Minibinder design against a Tistrella acyl carrier protein

Target sequence: MTTTETWQRAISDWIVENYRRRHGGDPGPVDLDTDIIESRILDSLSIMNFVAFLEELVEREIDIAKIDIENMRTIRRIRDGVLGEVA

Starting binder, 92 residues: SRKKFVKKFLLLLEKISGPDVAEELEKMGIDEEKLIEALSKMPADDQEIVFNVLDAFIFDDLSDEEKEEIFNEAIKQLDDESVDFLKKYLGQ

Folding the sequences together gives this model.
Amino acid sequence: MTTTETWQRAISDWIVENYRRRHGGDPGPVDLDTDIIESRILDSLSIMNFVAFLEELVEREIDIAKIDIENMRTIRRIRDGVLGEVA
Amino acid sequence: SRKKFVKKFLLLLEKISGPDVAEELEKMGIDEEKLIEALSKMPADDQEIVFNVLDAFIFDDLSDEEKEEIFNEAIKQLDDESVDFLKKYLGQ
């Protein structure tokens, strides 16, 4: 499994586990193109914790002031934008 | 620092929801700088509870009864100083 495939798996697992912890059930389908922001699969606090998780995953700070929210909407865009930029 | 962490949180919320967070805080009479100061002094577990209450109040279109229920449940879990914050700004 490549590094990007490993990160994709970790992100998906985190999202599902976070949803289970906070809401007690499974989210709907979460694939590479699911809008995880518009769907409210991640609530406000979850998104903050998610950014912290991404920072730990790439072992670098993520400058929130420079984040383009469109690069956060899907796992594909996070992989290619946020993580690709630091990898 | 905790103050920098809280500022990052609020900035992220504003990027996600646009001006809705600032507008809702103003409606509640909450000064953003005072909110940052108060949250930065809270233990992390209390911060989480307060953030969940604010998220629900801002985004979930709650009735007065639902707000009271959420508020009462939250204060059971908070330190006294955090309870004082919630009563001051979100008092039900």
């Amino acid at each position: 499994m490549t590094t990007t495939e490993t990160w994709q798996r970790a992100i998906s697992d985190w999202i599902v586990e976070n949803y289970r912890r906070r809401h007690g059930g499974d989210p709907g389908p979460v694939d590479l193109d699911t809008d995880i922001i518009e769907s409210r699969i991640l609530d406000s606090l979850s998104i903050m914790n998610f950014v912290a998780f991404l920072e730990e995953l790439v072992e670098r700070e993520i400058d929130i002031a420079k984040i383009d929210i469109e690069n956060m909407r899907t796992i594909r865009r996070i992989r290619d934008g946020v993580l690709g930029e630091v990898a | 620092s905790r103050k920098k962490f809280v500022k990052k949180f609020l900035l992220l919320l504003e990027k996600i929801s646009g001006p809705d967070v600032a507008e809702e805080l103003e409606k509640m009479g909450i000064d953003e700088e005072k909110l940052i100061e108060a949250l930065s002094k809270m233990p992390a577990d209390d911060q989480e509870i307060v953030f969940n209450v604010l998220d629900a109040f801002i985004f979930d279109d709650l009735s007065d009864e639902e707000k009271e229920e959420i508020f009462n449940e939250a204060i059971k879990q908070l330190d006294d100083e955090s309870v004082d914050f919630l009563k001051k700004y979100l008092g039900q």

The site on the target was mostly helical. It combined a nonpolar surface (I37, L45, I47, M48, I64, A65, I69 and the loop residue I67) with polar side chains (R22, S44, N49 and the loop residues R40 and D43). The starting binder laid helix 1 along the target's I47, M48, I64 and A65, while helix 4 faced its R22, R40, S44 and L45.

All structures and binding outcomes here were predicted by computer, and none was measured. Each mutant was built on and compared with the template, the best design up to that point. Mutations always refer to binder residues.

Mutant 1. The I16V/E48D variant was predicted to be less able to bind the target. In the template, I16 on helix 1 rested against the target's I37, I47 and I69, while E48 on helix 4 formed a salt bridge with the target's R22 and lay against its L45. Each mutation removed one carbon while keeping the chemistry, so either side chain may have fallen short of its partners. The mutant could not be placed reliably on the target, and the starting design remained the template.

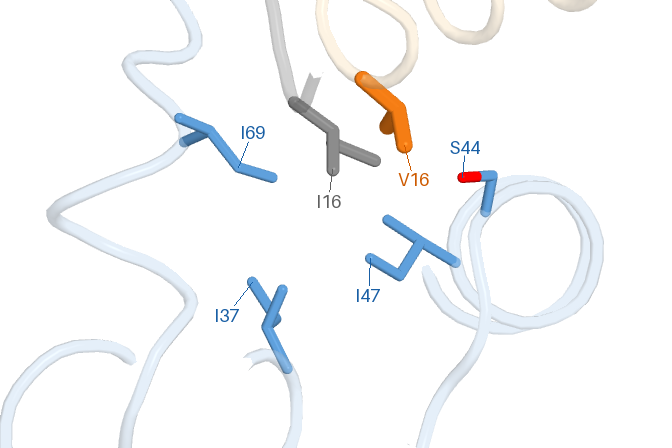
I16V beside target I37, S44, I47 and I69, with the old side chain in gray, the new one in orange and target residues in blue. Each close-up shows one of several predicted models, with close polar atoms joined by dashes; the text follows the consensus of the predictions, so the two can differ.

Mutant 2. Modelled binding after F5A/F59L deteriorated. F5 on helix 1 had covered the target's M48, and F59 on helix 4 had lain against the target's R40. Alanine left little side chain to meet the methionine, and leucine replaced a flat ring with a smaller, branched group. No dependable complex emerged, and the loss could not be assigned to either mutation. Neither was kept.

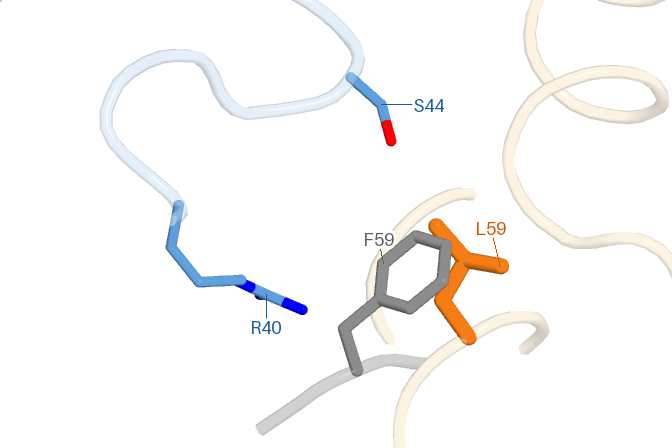
F59L with target R40 and S44.

Mutant 3. The predicted grip of the E48D variant on the target loosened, and its binding position became uncertain. This mutant isolated one half of mutant 1. Aspartate retained the negative charge, which suggested that length mattered: glutamate could both reach the target's R22 and lay its methylene groups against the target's L45. E48D could by itself have accounted for the earlier loss, leaving the effect of I16V unknown. The template kept E48.

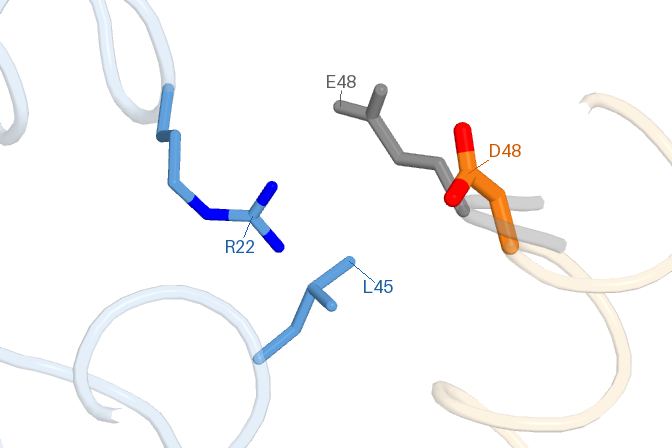
E48D with target R22 and L45.

Mutant 4. For predicted binding to the target, V53A was roughly neutral. Position 53 lay on helix 4, but neither valine nor alanine made a lasting contact with the target. The helix apparently tolerated a smaller side chain at a position outside the interface. With no clear gain, the mutation was not carried forward.

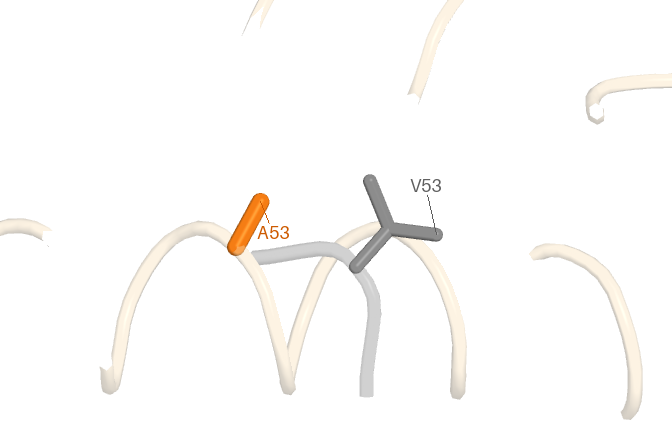
V53A, with no target residue near enough to be drawn.

Mutant 5. The F5R variant was expected to be less able to bind the target. The phenylalanine ring had given the target's M48 a nonpolar partner, whereas arginine offered a flexible chain ending in a positive charge. The model found no convincing arrangement for the two proteins, so the contacts could not show why the exchange was unfavorable in this template. F5 stayed.

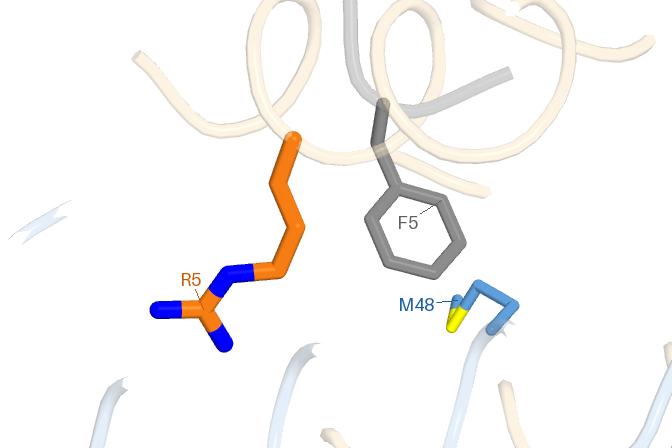
F5R with target M48.

Mutant 6. Computed binding after L13K/K15Y deteriorated. Both positions lay on helix 1, where L13 had touched the target's S44. K15 had rested on the target's A65 and donated hydrogen bonds to the backbone of its A65 and I67. A lysine amino group suits exposed backbone carbonyls, and a rigid tyrosine was unlikely to reproduce that geometry. L13K also put a charge in place of a nonpolar contact. Either could have explained the poorly defined complex, and both were dropped.

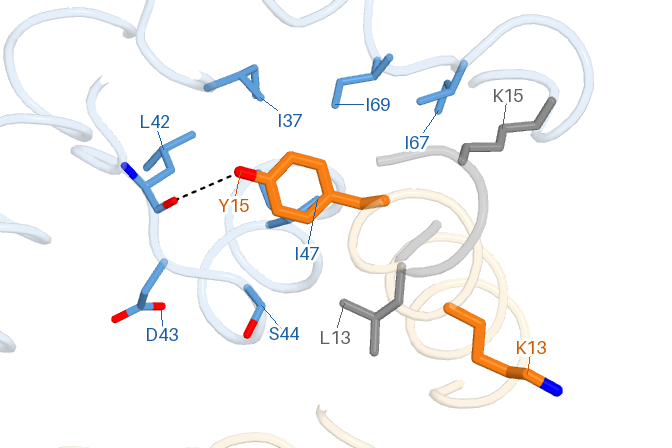
L13K/K15Y with target I37, L42, D43, S44, I47, I67 and I69.

Mutant 7. The modelled grip of the L11M/D55P variant on the target loosened. L11 on helix 1 had sat against the target's I64 and A65. D55 on helix 4 had formed a salt bridge with the target's R40 and a hydrogen bond with its S44. Proline could supply neither interaction and tends to disrupt helices, making it a likelier cause than the conservative methionine, although the two were not separated. The mutant had no trustworthy placement and was set aside.

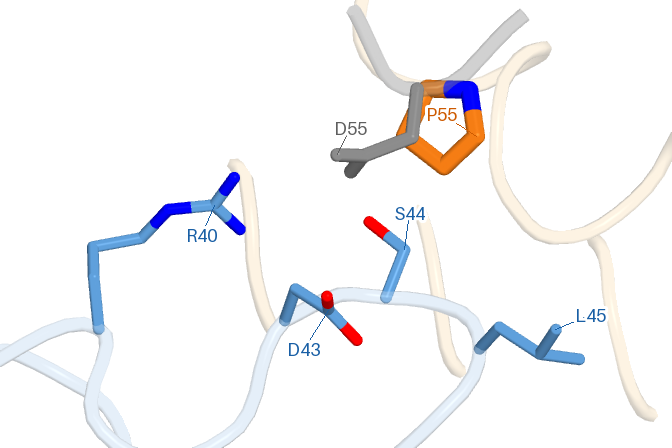
D55P, with the mutant laid onto the template's pose, near target R40, D43, S44 and L45.

Mutant 8. For binding to the target, I16M/E48W was predicted to be detrimental. Methionine replaced the compact, branched side chain at the target's I37, I47 and I69 with a longer, more flexible one. Tryptophan removed the charge that had paired with the target's R22 and added considerable bulk beside its L45. The model did not settle on a complex, so neither explanation could be checked. The template was unchanged.

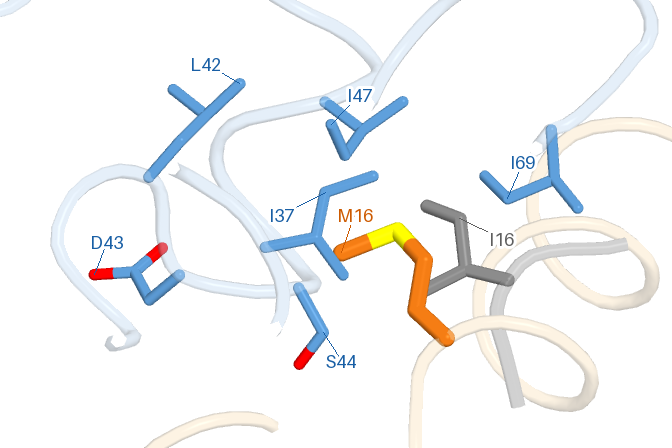
I16M with target I37, L42, D43, S44, I47 and I69.

Mutant 9. The I16L/F59Y variant was thought to be less able to bind the target. Leucine kept the volume of I16 but moved its branch point, and tyrosine added a hydroxyl to the ring that lay against the target's R40. Modest as these mutations were, the binder's placement became unreliable, and they were not retained. Valine, methionine and leucine at position 16 had all accompanied predicted losses, hinting at a shape preference, but each had come with a second mutation.

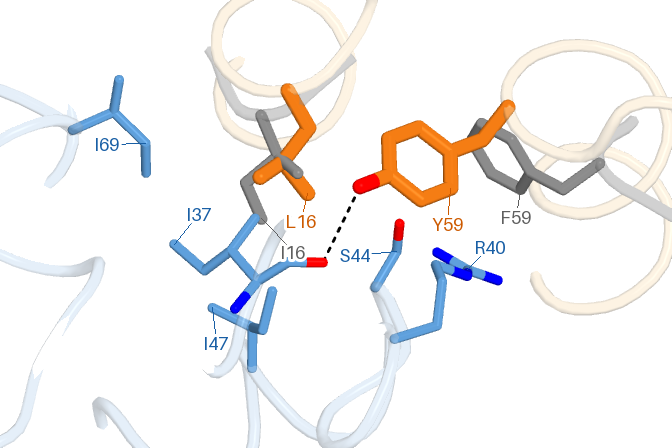
I16L/F59Y with target I37, R40, S44, I47 and I69.

Mutant 10. Predicted binding after M42V deteriorated. The binder's M42 sat in a loop and had no persistent contact with the target, yet the mutant gave no well-defined complex. The contacts did not explain this result, though an effect on the binder's own fold was possible. M42 stayed.

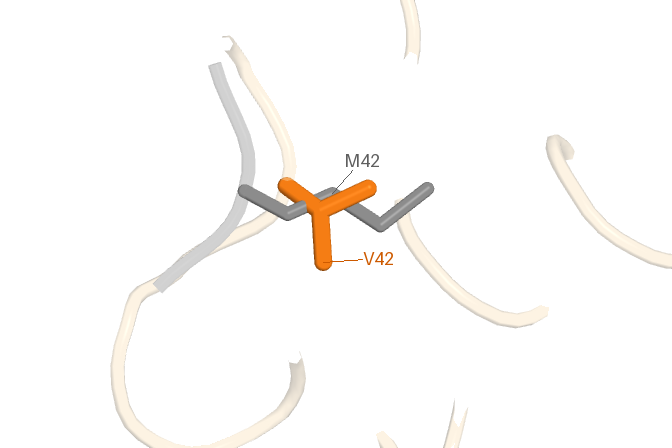
M42V, with the mutant laid onto the template's pose and no target residue close enough to draw.

Mutant 11. The computed grip of the N52D/A56I variant on the target tightened. On helix 4, N52 had formed a hydrogen bond with the target's R22, and the similarly sized D52 formed a salt bridge with it. The new charge also came close to the target's D43, a possible source of repulsion. Position 56 made no sustained target contact as either alanine or isoleucine. The charge pair was the more visible explanation, but an indirect contribution from I56 could not be excluded. This mutant became the template, and in it E48 touched the target's L45 without bridging to R22.

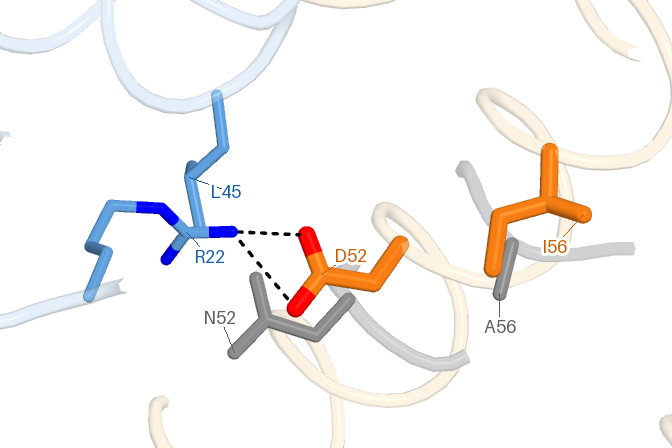
N52D/A56I with target R22 and L45.

Mutant 12. For predicted binding to the target, L13K/E48K was strongly detrimental. In the new template, L13 only grazed the target's S44, and E48 lay against its L45. Lysine at position 48 reversed the charge near the target's R22, where it may have repelled the arginine or competed with it for the binder's D52. L13K had also appeared in mutant 6, but was not tested alone. No credible complex was obtained, and both mutations were discarded.

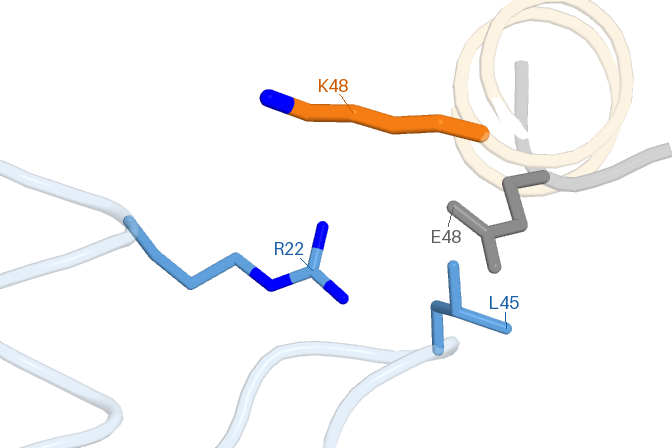
E48K with target R22 and L45.

Mutant 13. The F5Y/D55E variant was predicted to be far less able to bind the target. In the template, D55 paired with the target's R40 and made hydrogen bonds to both the side chain and the backbone of its S44. Glutamate kept the charge, but its extra carbon may have pushed the carboxylate out of this close arrangement. Tyrosine meanwhile added a hydroxyl to the ring beside the target's M48. The complex was too uncertain to distinguish these effects, and the template stood.

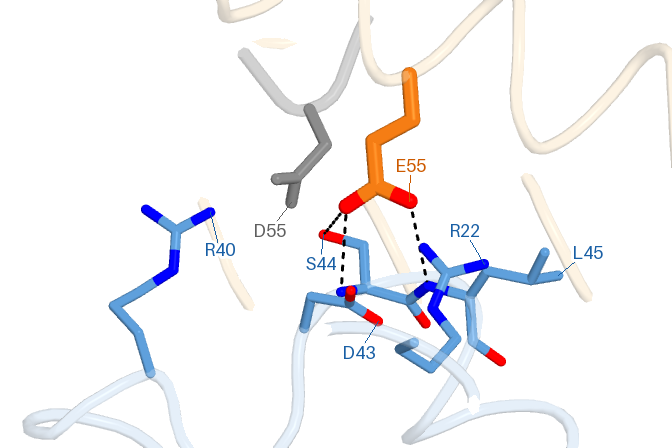
D55E with target R22, R40, D43, S44 and L45.

Mutant 14. Modelled binding after E32K/F59H deteriorated sharply. E32 on helix 3 had no regular contact with the target, so its charge reversal could have acted through the binder's fold or overall charge. Histidine put a smaller, more polar ring where F59 had met the target's R40. The mutant could not be positioned with any certainty, and the cause remained unresolved. Neither mutation was adopted.

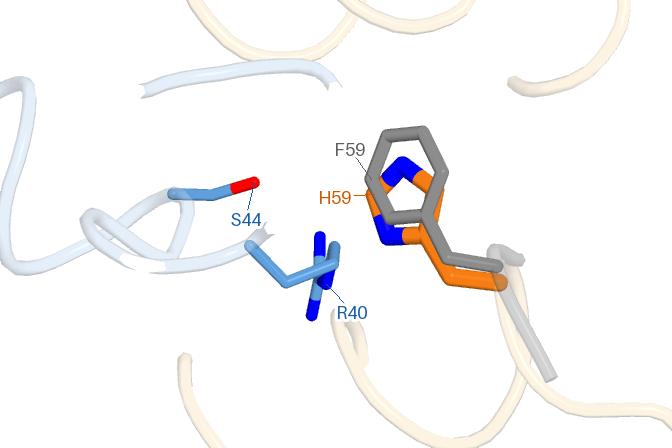
F59H with target R40 and S44.

Mutant 15. The predicted grip of the L12I/F59I variant on the target tightened. L12 on helix 1 had contacted the target's I47 and M48, and I12 kept both while also reaching its S44 and I64. I59 only brushed the target's R40 and S44, so a ring at this position was evidently dispensable. Elsewhere, the binder's I16 regained contact with the target's I37, E48 recovered its salt bridge with the target's R22, and the loop residue D60 formed one with the target's R40. Isoleucine may have fitted the nonpolar surface better at position 12, and losing the ring may have opened R40 to D60, but neither mutation was isolated. Both entered the template.

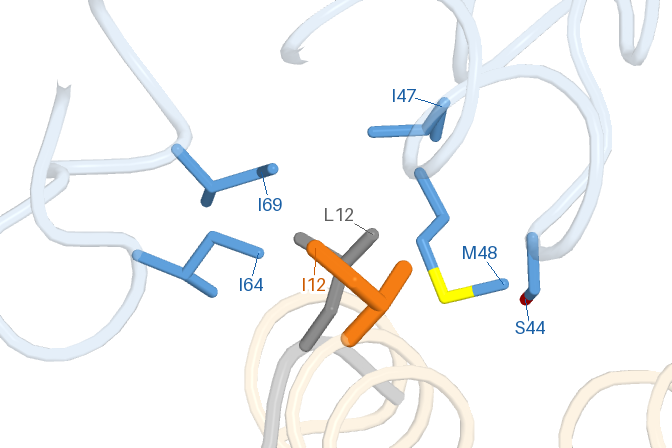
L12I with target S44, I47, M48, I64 and I69.

Mutant 16. For binding to the target, F5R was predicted to be beneficial. R5 lay against the target's M48 as F5 had, plausibly through the nonpolar part of its chain. It gained no salt bridge, and the one between the binder's E48 and the target's R22 was lost, so the contacts did not explain the improvement. The same mutation had lowered predicted binding in mutant 5, before N52D/A56I and L12I/F59I were present. Its effect therefore appeared to depend on the rest of the binder. It was kept.

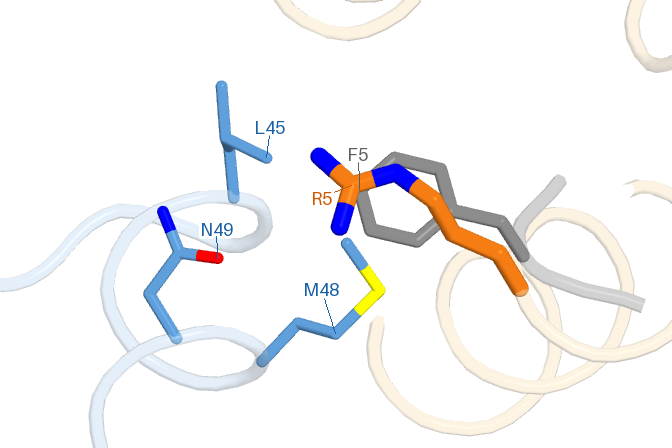
F5R with target L45, M48 and N49.

The best design overall was mutant 16, carrying F5R/L12I/N52D/A56I/F59I. Its predicted binding was far better than that of the starting binder, and its interface was modelled with confidence.

Final binder: SRKKRVKKFLLILEKISGPDVAEELEKMGIDEEKLIEALSKMPADDQEIVFDVLDIFIIDDLSDEEKEEIFNEAIKQLDDESVDFLKKYLGQ

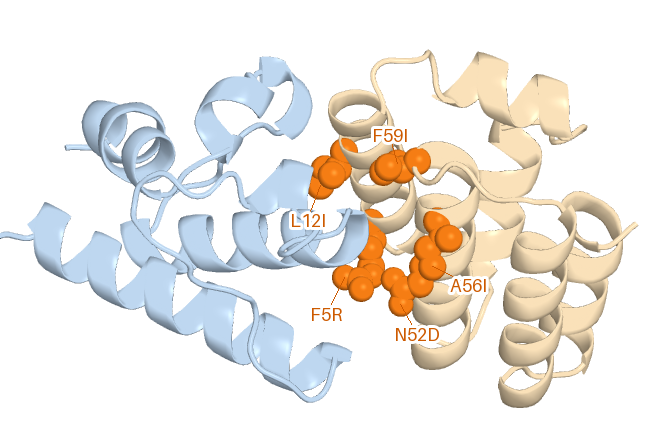
The whole final complex, with the target in pale blue, the binder in pale orange and the side chains that differ from the start as orange spheres.

Against this target, the predictions favored a nonpolar face on helix 1 combined with acidic residues on and just after helix 4. On helix 1, the binder's L11, I12 and I16 supplied branched aliphatic side chains for the target's I37, I47, M48, I64 and A65. Its K8 and F9 added contacts, and K15 provided a long hydrogen bond donor for the backbone of the target's A65 and I67. Position 5 met the target's M48 with either phenylalanine or arginine, with arginine favored only once the other mutations were in place.

On the acidic side, the favored arrangement paired the binder's D52 with the target's R22, D55 with its R40 and S44, and D60 with its R40. The binder's F51 and E48 covered the target's L45, and glutamate remained the preferred residue at position 48 even though its salt bridge came and went. The clearest mutations to avoid were E48D and M42V, each of which lowered predicted binding alone in the starting design. Evidence from paired mutations also argued, less firmly, against bulk or positive charge at position 48, lysine at position 13, and replacing K15, I16 or D55.